Interviewer: Which surface of the target does this nanobody cover?

Designer: The target is a bacterial DUF5615 domain-containing protein, and the surface lies mostly near its C-terminus, where a helix leads through a loop into a strand. All structures and binding effects here come from computation, with nothing measured.

Interviewer: The target sequence is: MKVLFDQGTPVPLRSHISSHHVATAYELGWATLKNGELLTAAEKDGFEVLVTTDTNLRYQQNLTQRKIALVVLGTTSWPRIQKNIKAIVTAIDLATPNSYQSVSIN

The starting nanobody is: QVQLQESGGGLVQAGGSLRLSCAASERIDRFFAMAWYRQAPGKEREFVATINGNGYTRYADSVKGRFTISRDNAKNTVYLQMNSLKPEDTAVYYCAASGSLSYESTDYWGQGTQVTVSS

Backbone model:
């Protein structure tokens, strides 16, 4: 799948997602896009999954008509994310159109 | 406690077919998705196919057009029909389940079934 990392998603996570095509908002010149603008740009460019650390996104955006899947990480902490990579990769693997998954990271 | 048990693995000649089954100890309609993964000797575990609660399916590029994932909710079973098998399909095949669509994803894994494709 075509997977987008938002600005809050740690870039080192990319190296663990080799079965997907990963791009970051920074690489695409989207670093300053607000959430609604980011989602629209991602869908227009054919992204299938957004990986984000913004746990409030579903409360701030109407996601019911968007096809892009969301995988939400509960932290920006790379050490904590690193301990949970298997669950994150599985959530990305199993993402489907319009799905929303919050990955529990302790 | 979800238990997943794979079956249907074995030895098959290249170009042959196998059907894998994954029996769950609980109703599979409670899961966000069911999936098949595989691990060849000396390689990392890789994604093969997934099916979600709505029947949406996705396949790894290496198996697309040859493999079909399906499920039977009444039997609590997920299937992988593998056609046109190649020696590079030789691996241990794992069934996996992801939790509900709520705020947590929980992974459950079977113990695996060996598939060996001879040339």

Numbering runs sequentially along each chain, with no antibody scheme, and substitutions are always in the binder. Is it correct to say that Y56W+R58V, in CDR2, is predicted to outperform the start?

Designer: No, it underperforms. Neither design settles into a reliable position on the target, so contacts cannot explain the difference.

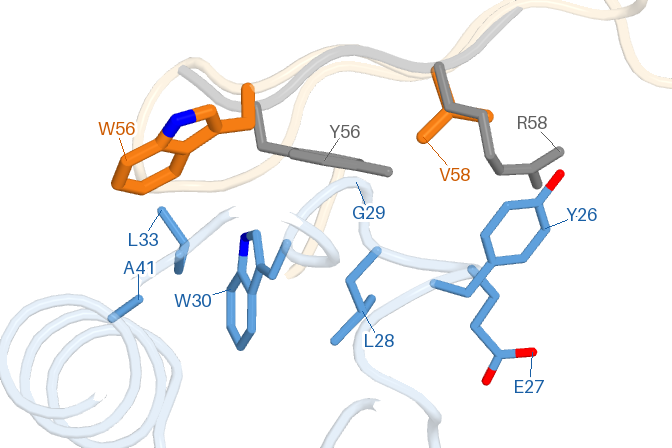
Y56W+R58V is shown with the old binder laid onto the new pose, old side chains gray, new ones orange, and target residues including Y26, E27 and W30 blue. In every panel, a dashed line is a polar contact in that particular model; the text goes by what most predictions agree on, which may be fewer bonds.

Interviewer: Is predicted binding preserved, improved or reduced following N52L, also in CDR2?

Designer: Reduced. Leucine replaces a polar amide with a hydrocarbon of similar size, but the binder's placement is too uncertain to say why that hurts.

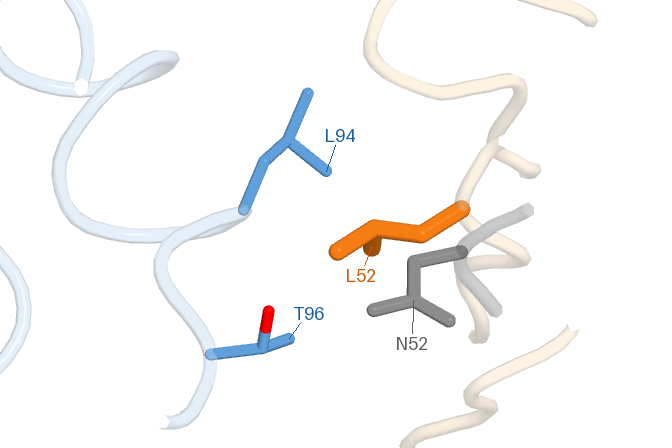
N52L is shown with target L94 and T96.

Interviewer: Is modelled binding better after Y56R, or not?

Designer: It's worse. An aromatic ring gives way to a flexible, positively charged side chain, again with no dependable contacts to interpret.

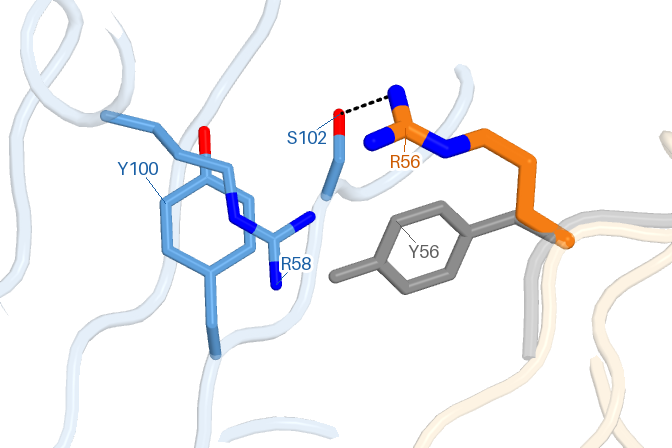
Y56R is shown with target R58, Y100 and S102, the old binder laid onto the new pose.

Interviewer: Evaluate N52I+Y103M, which changes CDR2 and CDR3: better binder, worse or equivalent?

Designer: A worse binder, by prediction. The docking remains unresolved and the two effects cannot be separated. The start is still the best design so far.

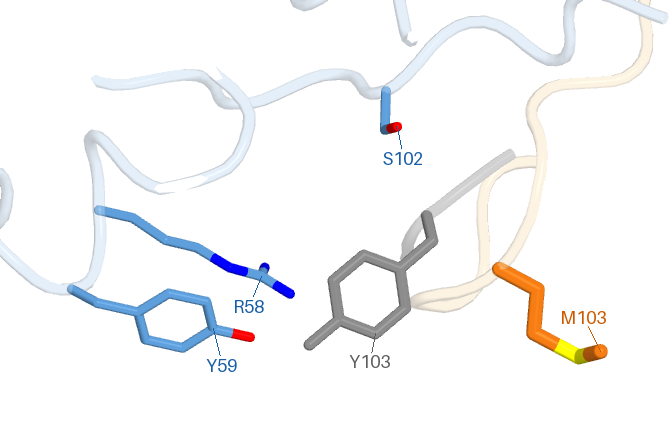
Y103M is shown with target R58, Y59 and S102.

Interviewer: Would swapping the start for the Y103G mutant improve our hit?

Designer: Yes, a predicted improvement, and it carries forward. The binder now has a credible pose, with its G103 just grazing target S102. Since glycine contributes so little contact, the benefit may come from removing an obstructive ring or letting CDR3 bend more freely.

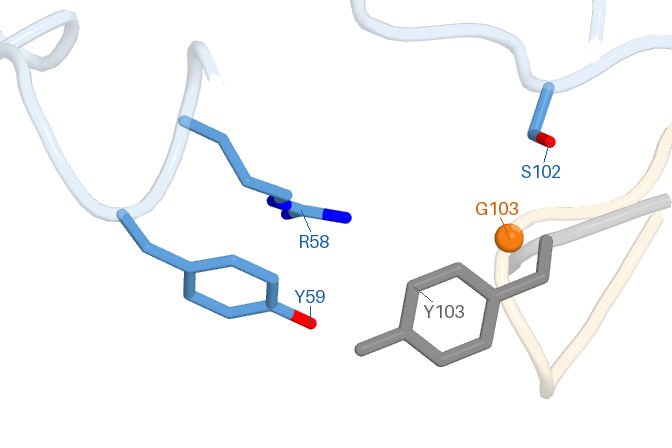
Y103G is shown with target R58, Y59 and S102.

Interviewer: Binder D107, in CDR3, only brushes A87 and T90 of the target. What does D107V do to affinity?

Designer: It raises predicted affinity greatly. Valine rests against T90 and L94 on the target helix. Elsewhere, binder Y37 gains contact with target L94, while binder S105 meets target Q101 and hydrogen bonds to the backbone of target S102. Aspartate is costly to bury, so a small hydrophobic side chain probably suits the leucine and the threonine methyl group much better. Y103G+D107V is now the best design so far.

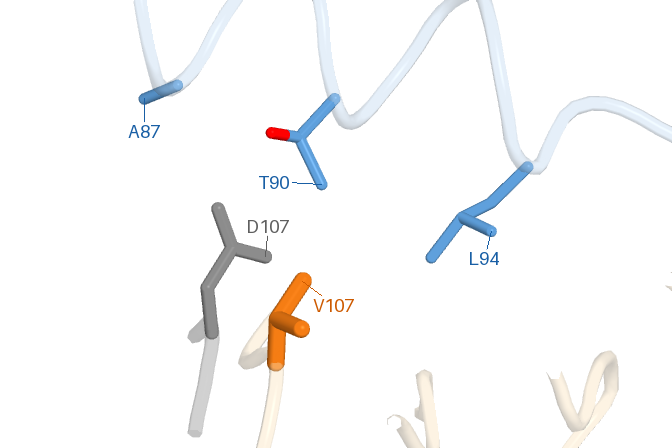
D107V is shown with target A87, T90 and L94.

Interviewer: In CDR1, binder F32 lies against target S99 and Q101. Binder R58 leans on target M1 and hydrogen bonds to the backbone of target D93. Is F32Y+R58L expected to outperform the best design so far?

Designer: No, it underperforms by a wide margin and can no longer be placed reliably. Leucine cannot make arginine's side-chain hydrogen bond, and tyrosine's hydroxyl may be awkward to accommodate, but this pair does not separate those costs.

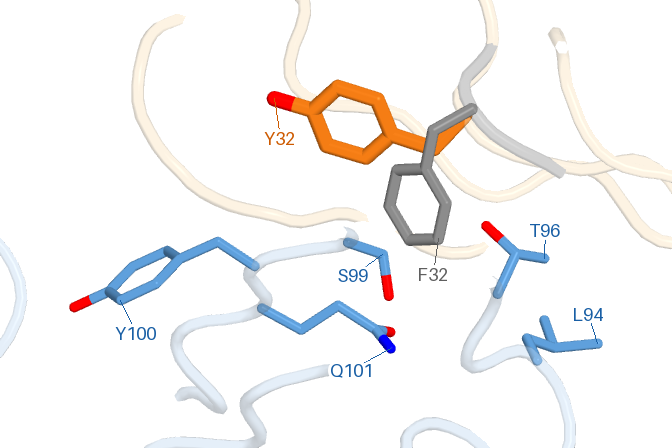
F32Y is shown with target L94, S99 and Q101, the mutant laid onto the earlier design's pose.

Interviewer: Binder Y56 covers target T96 and P97. Binder S105 touches target Q101 and bonds to the backbone of target S102 through both its backbone and its side chain. Is binding preserved, improved or reduced following Y56H+S105G?

Designer: Sharply reduced, in the prediction. H56 finds no lasting contact. G105 keeps the backbone pairing with target S102, and binder G103 joins in, but the serine's side-chain bond and its contact with Q101 are gone. A looser hold on the target's loop, its strand or both could be responsible.

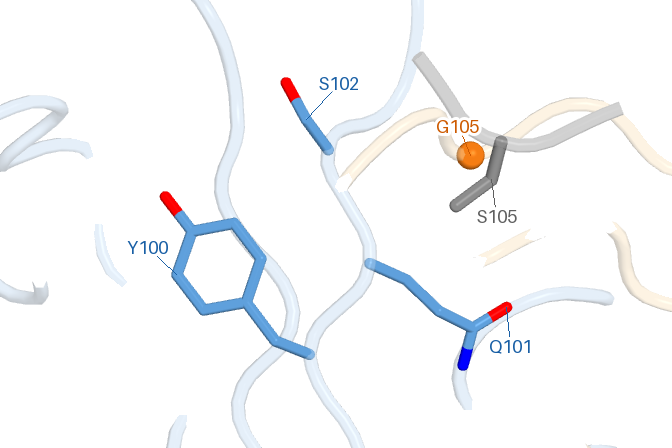
S105G is shown with target Y100, Q101 and S102.

Interviewer: Binder T50, in CDR2, scarcely reaches target D93 and L94. Is binding better after T50F, or not?

Designer: It's predicted to be far worse. The new ring does reach target L94 and T96, and binder F32 also gains L94. However, binder Y37 and V107 both lose L94, and binder S105 loses its side-chain bond to target S102. The ring seems to wedge itself in at the expense of other contacts.

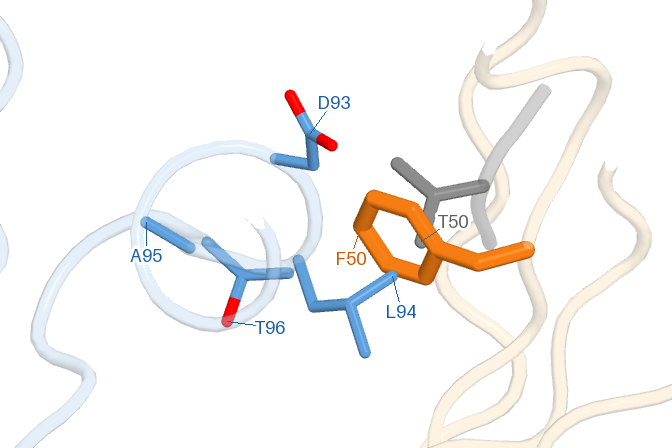
T50F is shown with target D93, L94, A95 and T96.

Interviewer: Evaluate Y56K, replacing the ring that lies on target T96 and P97: better, worse or equivalent?

Designer: A far worse binder, as modelled. Lysine holds no stable contact, and binder Y37 loses target L94. Binder S98 gains a hydrogen bond to target Q101 and binder W109 meets target T90, without making up the loss. Tyrosine's broad face probably fits the proline-containing loop in a way that neither a flexible lysine nor the smaller, more polar histidine reproduces.

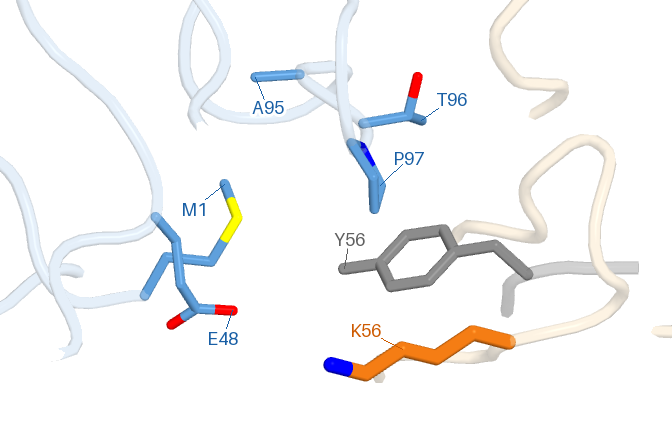
Y56K is shown with target M1, A95, T96 and P97.

Interviewer: Binder A33, in CDR1, makes only glancing contact with target L94 and T96. Would switching to A33G improve our hit?

Designer: No, it's a large predicted setback, and the pose becomes uncertain. Such light contacts don't explain that. Perhaps the methyl group supports neighbouring side chains, or glycine leaves the backbone too mobile.

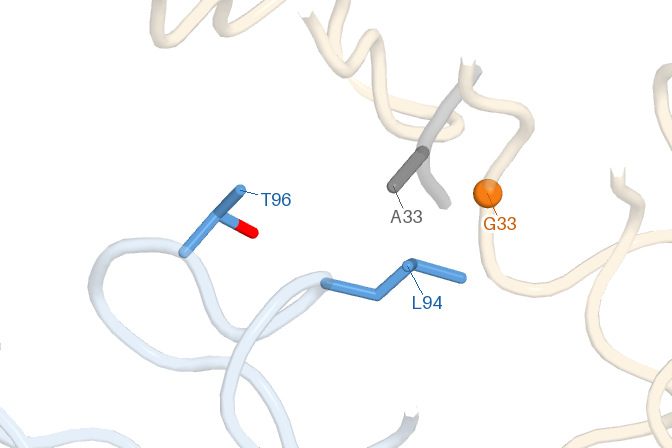
A33G is shown with target L94 and T96.

Interviewer: F32V+R58G replaces the ring on target S99 and Q101 and the arginine on target M1 and D93. What does it do to affinity?

Designer: It reduces computed affinity steeply, leaving no trustworthy pose. Both side chains get shorter and probably fall short of their partners, though neither can be assigned the loss.

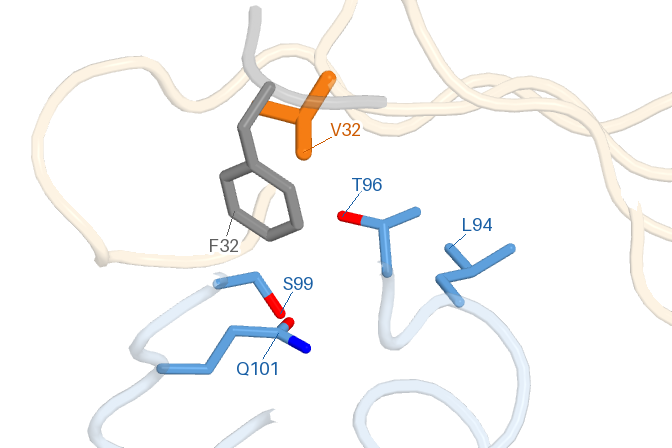
F32V is shown with target L94, T96, S99 and Q101.

Interviewer: In CDR3, binder S98 skims target L94 and Q101, while binder S105 holds target Q101 and S102. Is it correct to say that S98G+S105T outperforms the best design so far?

Designer: Yes, it is predicted to outperform it. G98 still skims target L94, and T105 keeps the contact with Q101 and the hydrogen bonds to S102. Binder F32 trades target S99 for L94, which binder Y37 gives up. Threonine retains a hydroxyl and favors an extended backbone, which may steady the strand pairing, while glycine may make room nearby. Neither earns the credit alone, and both carry forward.

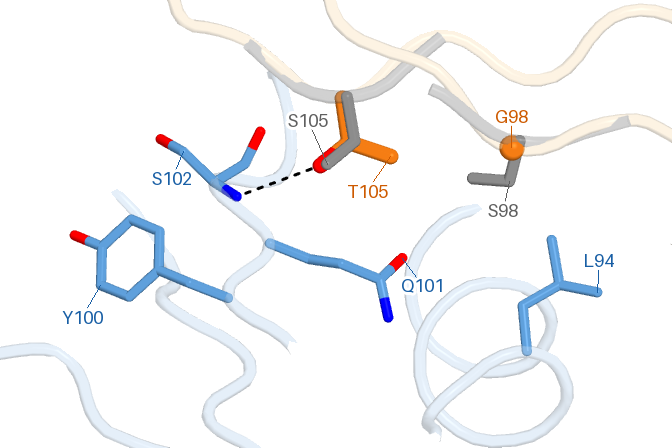
S98G+S105T is shown with target L94, Y100, Q101 and S102.

Interviewer: In that design, binder N52 sits against target T96, and binder R58 still holds target M1 and D93. Is binding preserved, improved or reduced following N52Y+R58H?

Designer: Predicted binding is greatly reduced, and the mutant has no clear placement. Tyrosine may crowd the target loop, and histidine lacks arginine's reach. Either could matter.

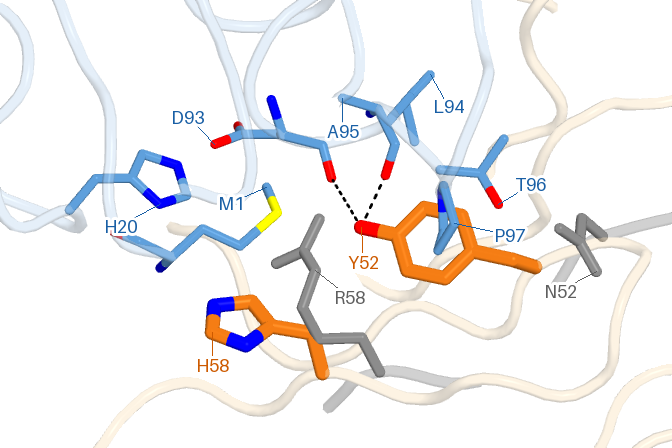
N52Y+R58H is shown with target M1, D93, T96 and P97.

Interviewer: N52Y+T105Q alters the binder residue on target T96 and the one paired with the target strand at Q101 and S102. Is binding better, or not?

Designer: It's much worse in the prediction, with no reliable contacts to read. Glutamine lacks threonine's short reach and hydroxyl, and tyrosine may again be too bulky. Every mutant that replaces binder N52 fares worse, although only N52L tests that position alone.

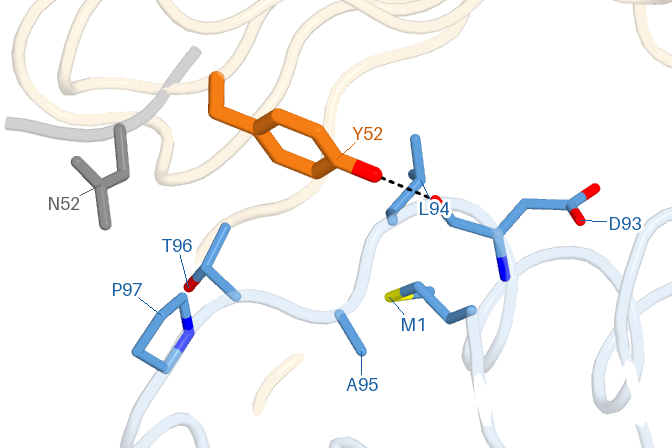
N52Y is shown with target L94, A95, T96 and P97.

Interviewer: Evaluate R58L by itself, removing the arginine that contacts target M1 and the backbone of target D93: better, worse or equivalent?

Designer: A far worse predicted binder, without a settled pose. This isolates binder position 58, and suggests that losing arginine could be enough to explain the paired mutants with valine, leucine, glycine or histidine there. Its long stem and hydrogen-bonding tip probably let it lie along the methionine while reaching the backbone carbonyl.

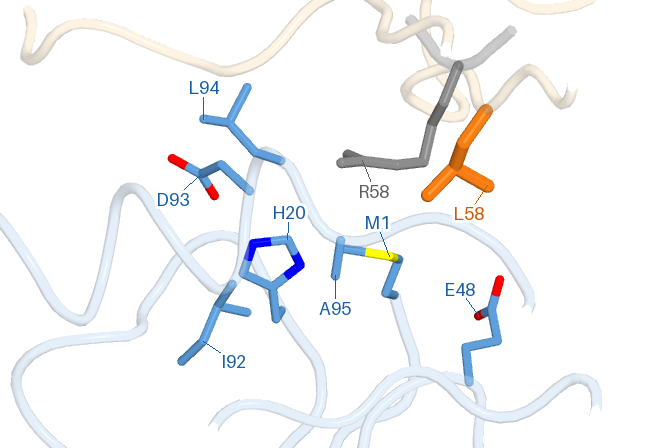
R58L is shown with target M1, H20, D93 and L94.

Interviewer: Which design comes out best overall?

Designer: S98G+Y103G+S105T+D107V, with all its substitutions in CDR3. It is predicted to bind far better than the start, through a confidently modelled interface.

Its sequence is: QVQLQESGGGLVQAGGSLRLSCAASERIDRFFAMAWYRQAPGKEREFVATINGNGYTRYADSVKGRFTISRDNAKNTVYLQMNSLKPEDTAVYYCAAGGSLSGETTVYWGQGTQVTVSS

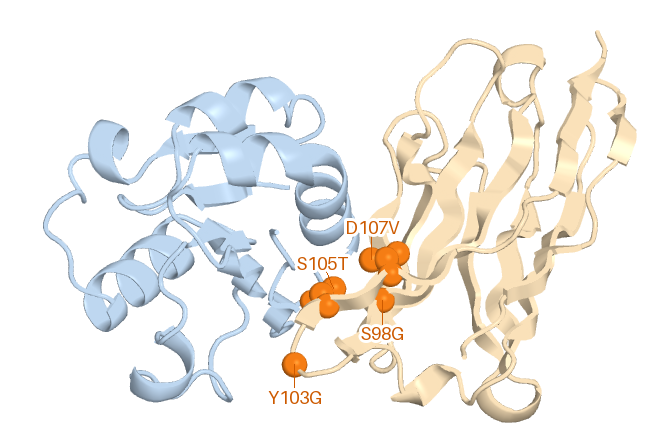
The whole final complex is shown with the target pale blue, the binder pale orange and the side chains that differ from the start as orange spheres.

Interviewer: What does this target want from a binder?

Designer: On the target helix, the predictions favor a compact hydrophobic residue, binder V107, against T90 and L94. The binder's framework aromatics Y37 and F47 lie against target D93, with Y37 also hydrogen bonding to it. Binder R58 supplies a long hydrogen-bond donor that spans target M1 and the D93 backbone.

Over the target loop, they favor a broad ring, binder Y56, on T96 and P97, and a small polar residue, binder N52, beside T96. Binder F32 bridges target L94 and Q101. Along the strand, binder T105 offers its backbone and hydroxyl to target S102, and binder E104 hydrogen bonds to target S104. The roles of binder Y37, F47 and E104 rest on the modelled structure alone, and F32 is never changed by itself.

The predictions also favor glycine at binder position 103 and, together with T105, at 98, but not at 33. They argue against aspartate at 107, a bulky ring at 50, larger hydrophobic residues at 52, and giving up the binder's Y56 or R58.